# Mutating a minibinder against a mitochondrial import subunit

The target is a fungal mitochondrial import inner membrane translocase subunit.

Target sequence: MSTPNNASATMDPETQKEMAQFLEVEQSRAQLQQAVHRFTDMCWDKCVNNASTPLDHGEESCFVNCVGRFLDTSVFLVKNLDSAQNL

Starting binder: NKKKKKKLKKLAEVIFDTILARALIREAKKLGLEEEAEELIEEAREEFEEKAEEIIEEAEGLSVEEVGKKLMTQALEEIDNVLIELLKNN

The predicted pose of the binder on its target:
């Protein structure tokens, strides 16, 4: 048995709609920022073996390839969001 | 000190120019949008350089790894924003 939430009843429907739209935008931005952070950590941990050593040519190439995978993901997400809207 | 900050600024340039901009240009070539991407990269480079200076100035007490990750994260955010803008406008 779920407890009714009367907090939503204190707001008019138009304000609730605007709040929902704002939260959706903020959630999408937060997910993107988390994805950037996670990919940065993953690429760094994969490609940089010692924080005290400078990036050499091999580490740079590793980063370029790893970042390329992230950018491919971003293209996929943008294209799939556009496709979903066309349904 | 000034020597450490100069070395960190060089690291930021390598991150942006050698790693992130190259990765974006490779992606833009796949999309047929290389020239459009190069224009947006120049704008993003200026924005990144300003933010990188802030990260380096606020980095007292942080390890090289911590600063490097912050710089990489910031650069990737700038480059991903360029990619999204590129796709929206083309």
């Amino acid at each position: 048995m779920s407890t009714p939430n009367n907090a939503s009843a204190t707001m008019d429907p138009e304000t609730q709609k605007e709040m929902a739209q704002f939260l959706e935008v903020e959630q999408s931005r937060a997910q993107l920022q988390q994805a950037v952070h996670r990919f940065t950590d993953m690429c760094w941990d994969k490609c940089v073996n010692n924080a005290s050593t400078p990036l050499d040519h091999g580490e740079e190439s590793c980063f370029v390839n790893c970042v390329g995978r992230f950018l491919d993901t971003s293209v996929f997400l943008v294209k799939n969001l556009d496709s979903a809207q066309n349904l | 000190n000034k020597k450490k900050k100069k070395k960190l600024k060089k690291l930021a340039e390598v991150i942006f120019d050698t790693i992130l901009a190259r990765a974006l240009i490779r992606e833009a070539k796949k999309l047929g949008l290389e020239e459009e991407a190069e224009e947006l990269i120049e704008e993003a480079r200026e924005e990144f350089e300003e933010k990188a200076e802030e990260i380096i100035e606020e980095a007292e007490g942080l390890s090289v790894e911590e600063v490097g990750k912050k710089l990489m994260t910031q650069a990737l955010e700038e480059i991903d924003n360029v990619l999204i803008e590129l796709l929206k406008n083309n």

Every structure and binding outcome here is computed, and none is measured.

## R to K at position 26, E to G at position 77

Do these mutations undermine the starting binder? No, it is predicted to keep pace, and neither is adopted. Binder R26 rests on target V64 and hydrogen-bonds to N65, while lysine only grazes N65. Glycine largely gives up E77's contact with target V36. Both original contacts seem dispensable.

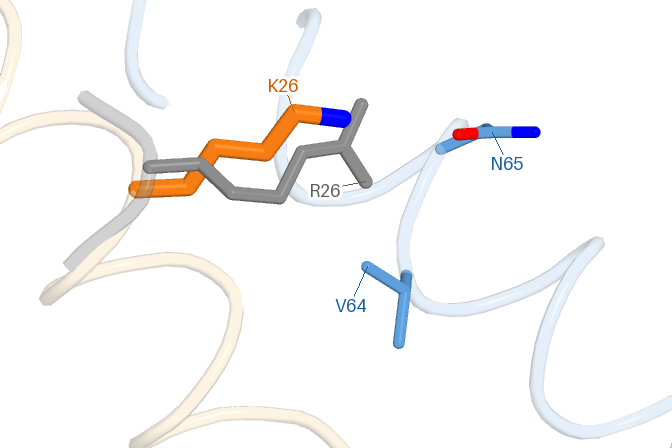
R to K at position 26 near target V64 and N65, with the old side chain gray, the new orange and target residues blue. Here and below, any dashes link polar atoms that lie close in one sampled model; the text counts only contacts that most of the models share.

## I to Q at position 19

Does this variant bind less well than the best design so far? Yes, far less well in the prediction, with no reliable placement. Binder I19 lies against target E60, F63 and V64. Polar glutamine probably suits this largely greasy patch poorly.

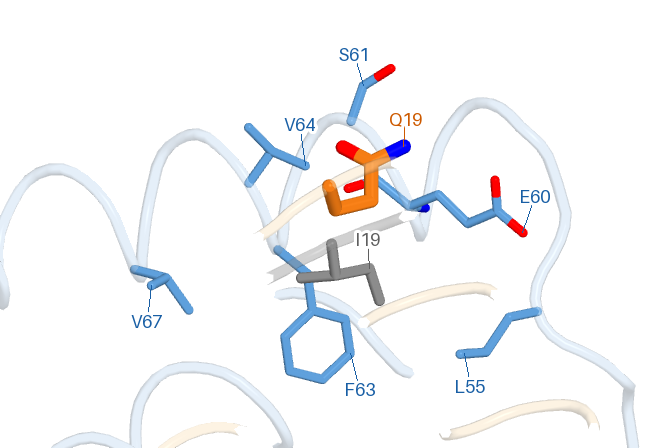
I to Q at position 19, overlaid on the earlier pose by target E60, F63 and V64.

## A to V at position 23, V to S at position 64

How do these mutations alter recognition? Predicted recognition worsens, and the binder's position becomes uncertain. Its A23 sits against target V67, where valine may be too bulky. Binder V64 only brushes target A51, but serine could still contribute to the loss.

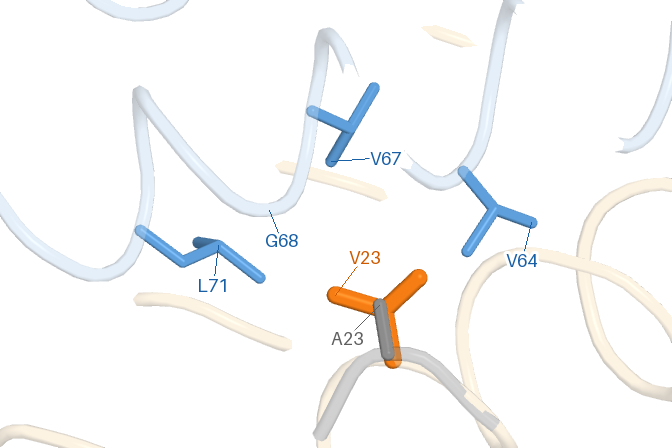
A to V at position 23 near target V67 and L71.

## E to Y at position 27, K to H at position 30

Is this variant a gain or a loss? Seemingly a large loss in predicted binding, without a dependable pose. Binder E27 touches target L71, D72 and V75, and K30 forms a salt bridge with D72. Tyrosine may crowd the site, while shorter, mostly neutral histidine is a poor substitute for lysine.

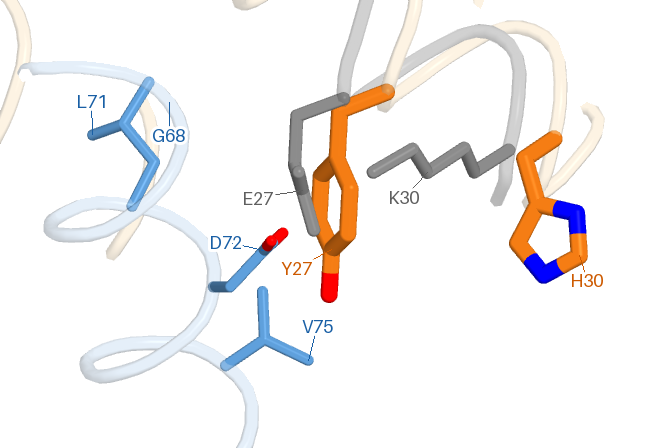
Mutations to Y27 and H30, overlaid on the earlier pose by target L71, D72 and V75.

## V to S at position 64, G to R at position 68

Which way does binding move? Sharply downward in the model, which finds no convincing arrangement. Binder V64 and G68 only skim target A51 and W44, respectively. Arginine may not fit where glycine does, although serine's share remains unknown.

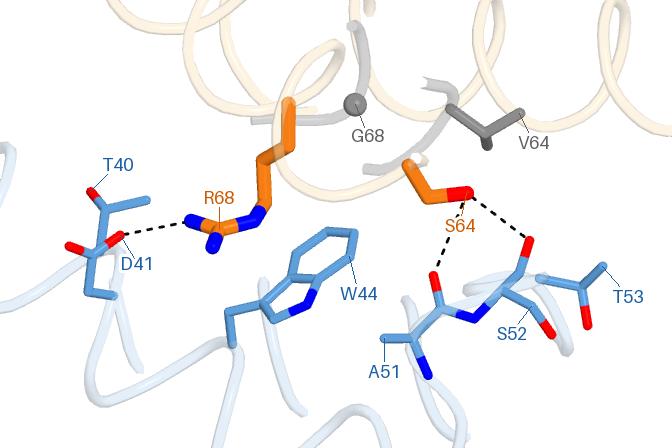
Mutations to S64 and R68 near target W44 and A51.

## E to V at position 65, M to N at position 72

Does this pair undermine the best design so far? Yes, predicted binding falls steeply and docking is uncertain. Binder E65 leans on target W44 and A51, and M72 on T40 and F63. Valine removes a charge near target D45, but both replacements are shorter and may leave gaps.

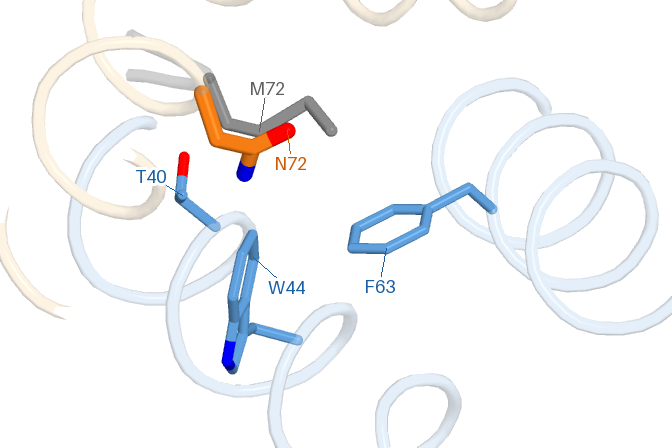
M to N at position 72, overlaid on the earlier pose by target T40, W44 and F63.

## E to Q at position 65, L to M at position 83

Does this variant bind less well? Yes, according to the prediction, and its placement is unreliable. Glutamine should ease binder E65's repulsion from target D45, while methionine keeps a greasy side chain where L83 meets target L71 and V75. The original contacts offer no clear explanation.

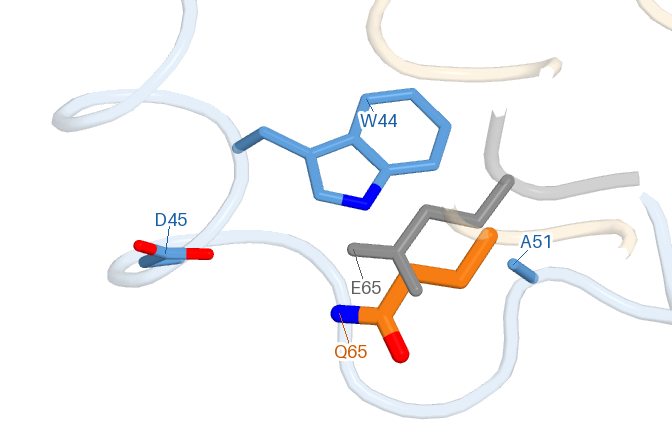
E to Q at position 65 near target W44, D45 and A51.

## E to K at position 27, D to M at position 80

How does recognition respond? It is predicted to stay about the same, so neither mutation is kept. Binder K27 turns repulsion from target D72 into a salt bridge, but K30 loses its own, and positions 27 and 79 leave target L71. M80 trades D80's hydrogen bond to target S74 for contact with F22, retaining F70. These exchanges may cancel.

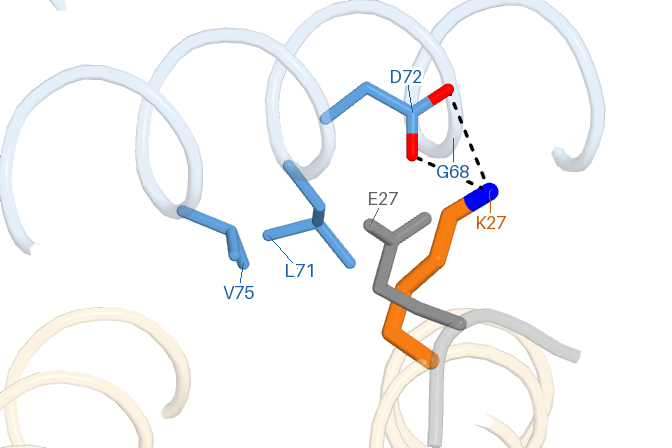
E to K at position 27 near target L71, D72 and V75.

## K to G at position 69, D to G at position 80

Would you expect a gain or a loss? The model suggests a heavy loss and cannot place the binder reliably. Glycines cannot supply K69's salt bridges to target D41 and D45, its contact with W44, or D80's contacts with target F70 and S74. They may also loosen the binder's third helix.

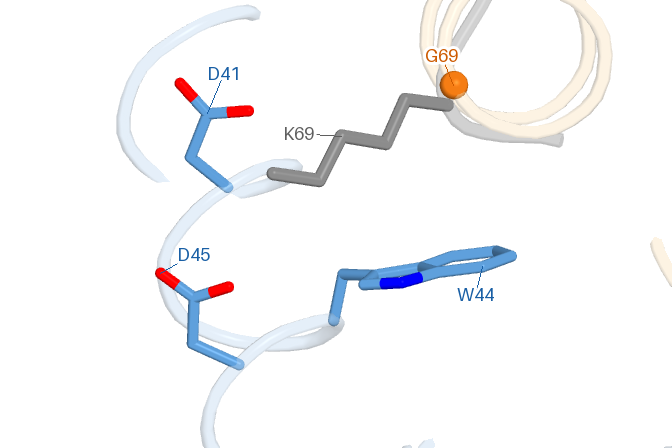
K to G at position 69, overlaid on the earlier pose by target D41, W44 and D45.

## M to Q at position 72, D to N at position 80

In which direction does binding shift? Downward, by prediction. Binder Q72 still meets target T40 and F63, N80 retains target F70 and S74, and binder L76 and L83 even add contacts. Contacts alone do not explain the decline, though burying polar glutamine beside F63 may be costly.

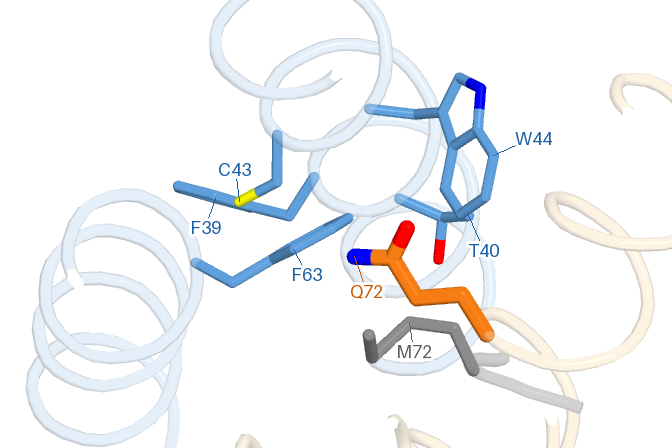
M to Q at position 72 near target T40 and F63.

## D to S at position 80

Does serine undermine the interface? No, computed binding keeps pace, and the starting binder remains the best design so far. Position 80 exchanges target F70 and S74 for L32, while binder L24 picks up target L71. The hydrogen bond to S74 appears optional.

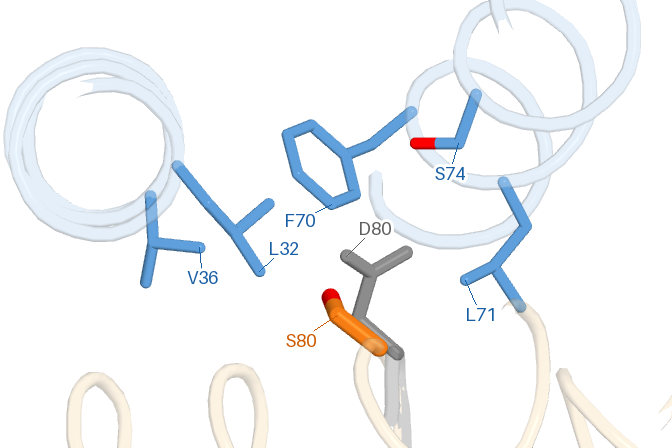
D to S at position 80 near target L32, F70 and S74.

## M to N at position 72, L to R at position 76

Does this variant bind less well? Yes, it is predicted to be much weaker, with no trustworthy pose. Binder L76 nestles against target V36 and F70, an unpromising place for a charge. Asparagine also shortens the side chain facing target T40 and F63, so either mutation could be responsible.

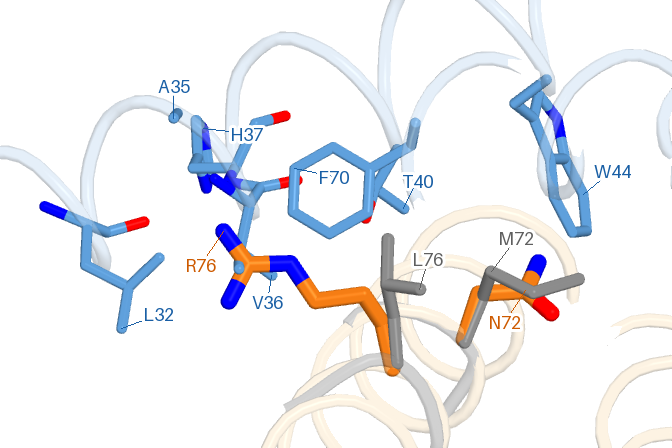
Mutations to N72 and R76, overlaid on the earlier pose by target V36, T40 and F70.

## L to Y at position 11, I to L at position 19

What happens to recognition? It worsens in the model. Binder Y11 reaches target W44, whereas leucine only brushes target L55. However, L19 holds none of isoleucine's contacts steadily, and binder R26 slips off target V64. Shape may matter alongside hydrophobicity at 19, though this pair cannot prove it.

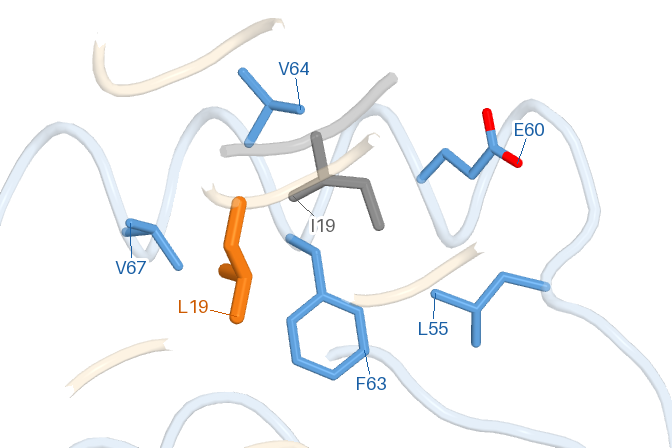
I to L at position 19 near target E60, F63 and V64.

## I to S at position 19, G to F at position 68

Is this pair a gain or a loss? Seemingly a loss in predicted binding, with the pose in doubt. Serine is probably too small and polar to replace binder I19 against target F63 and V64, while phenylalanine may crowd target W44.

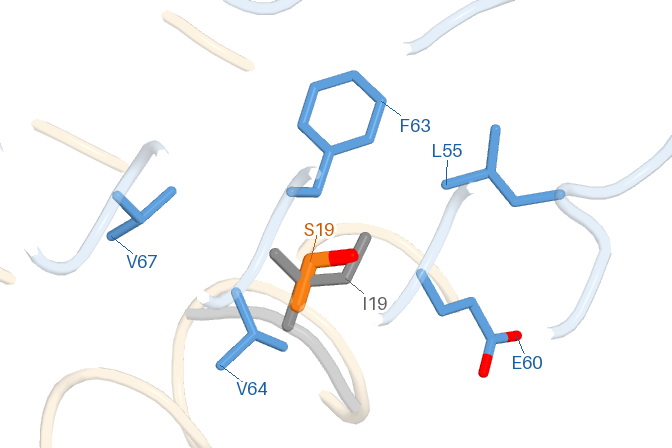
I to S at position 19 near target E60, F63 and V64.

## M to F at position 72, D to Y at position 80

Which way does binding go? Upward in the prediction, making this the best design so far. Binder F72 keeps target T40 and F63 and adds V67. Y80 keeps target F70 and gains L32, losing the S74 hydrogen bond. Binder L24 and L31 reach target L71 and V75, respectively, while both E65's repulsion and K69's salt bridge with target D45 disappear. The rings plausibly fill hydrophobic space better, but neither earns separate credit.

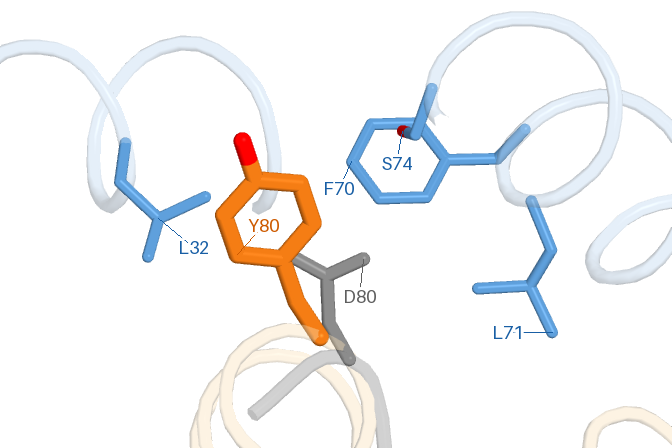
D to Y at position 80 near target L32, F70 and S74.

## I to Q at position 19, K to E at position 69

Do these mutations undermine the design carrying F72 and Y80? Yes, severely by prediction, leaving no reliable pose. Glutamine, already damaging alone, again replaces isoleucine against target F63 and V64. Glutamate would turn binder K69's salt bridge with target D41 into repulsion, but its own cost is unresolved.

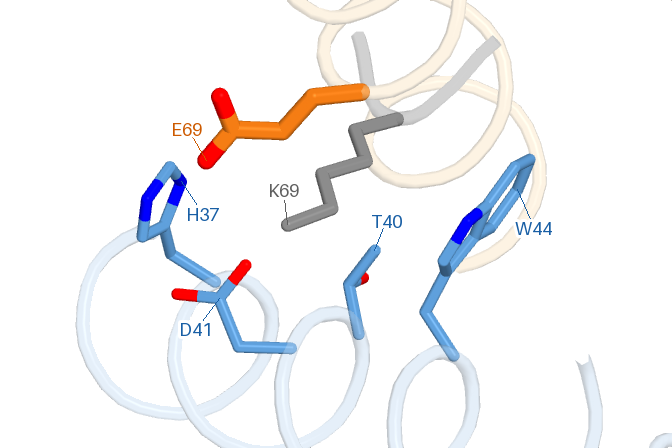
K to E at position 69, overlaid on the earlier pose by target D41 and W44.

## T to H at position 18, F to Y at position 48

Does this variant bind less well? No, it is predicted to bind better, and both mutations carry forward. Binder T18 only grazes target E60 and V64, whereas histidine rests against E60 and hydrogen-bonds to it. Binder L31 loses target V75. Neither residue at 48 steadily touches the target, so histidine is the likelier contributor, though it is not tested alone.

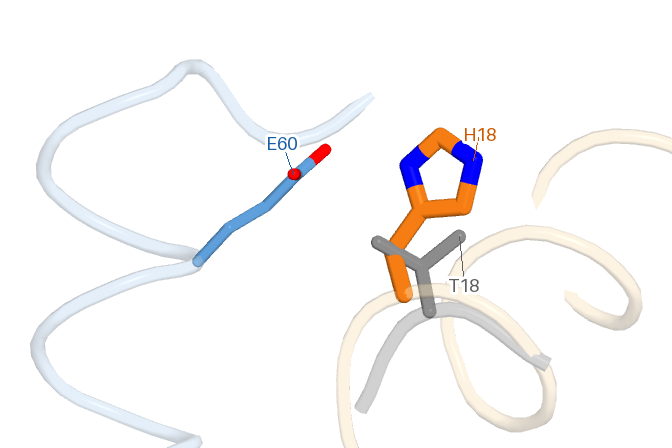
T to H at position 18 near target E60.

## T to A at position 73

How does alanine alter recognition? Predicted recognition improves, and the mutation is kept. Binder T73 touches target V36 and hydrogen-bonds to T40, while alanine simply rests on T40. Binder E65 gains target A51, and L76 gains target F39. A smaller, helix-favoring residue may let the helix seat better.

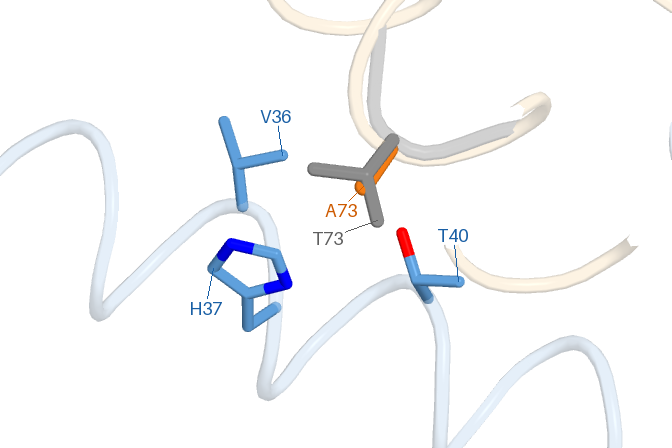
T to A at position 73 near target V36 and T40.

## What the target wants from a binder

The overall best design carries H18, Y48, F72, A73 and Y80. It is predicted to bind far better than the starting binder, with a confidently modelled interface.

Final binder: NKKKKKKLKKLAEVIFDHILARALIREAKKLGLEEEAEELIEEAREEYEEKAEEIIEEAEGLSVEEVGKKLFAQALEEIYNVLIELLKNN

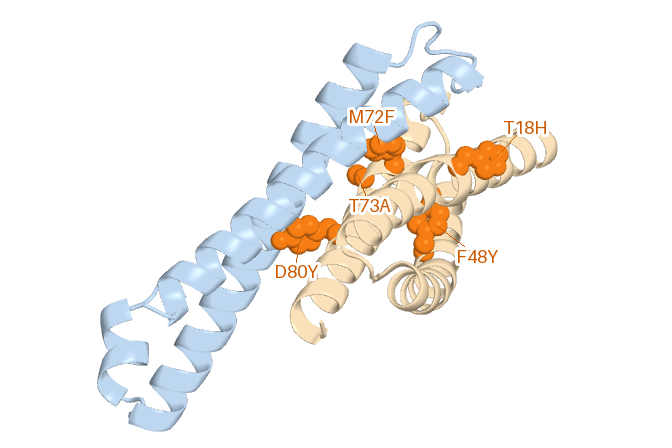
The final complex, with the target pale blue, the binder pale orange and mutated side chains as orange spheres.

The predictions favor hydrophobic coverage from the binder's first and third helices. That means isoleucine at 19 against target F63 and V64, leucine at 76 against target V36, F39 and F70, and leucines at 83 and 87 along target V75. Aromatic residues at 72 and 80 do well together, though 80 also tolerates serine. Alanine is favored at 73, and small residues appear safest at 23 and 68.

Around this core, the favored design pairs binder H18 with target E60, K30 with target D72, and K69 with target D41. The predictions discourage glutamine at 19 and, less certainly because the mutations come in pairs, other replacements there, polar residues at 72 or 76, and loss of the positive charge at 69.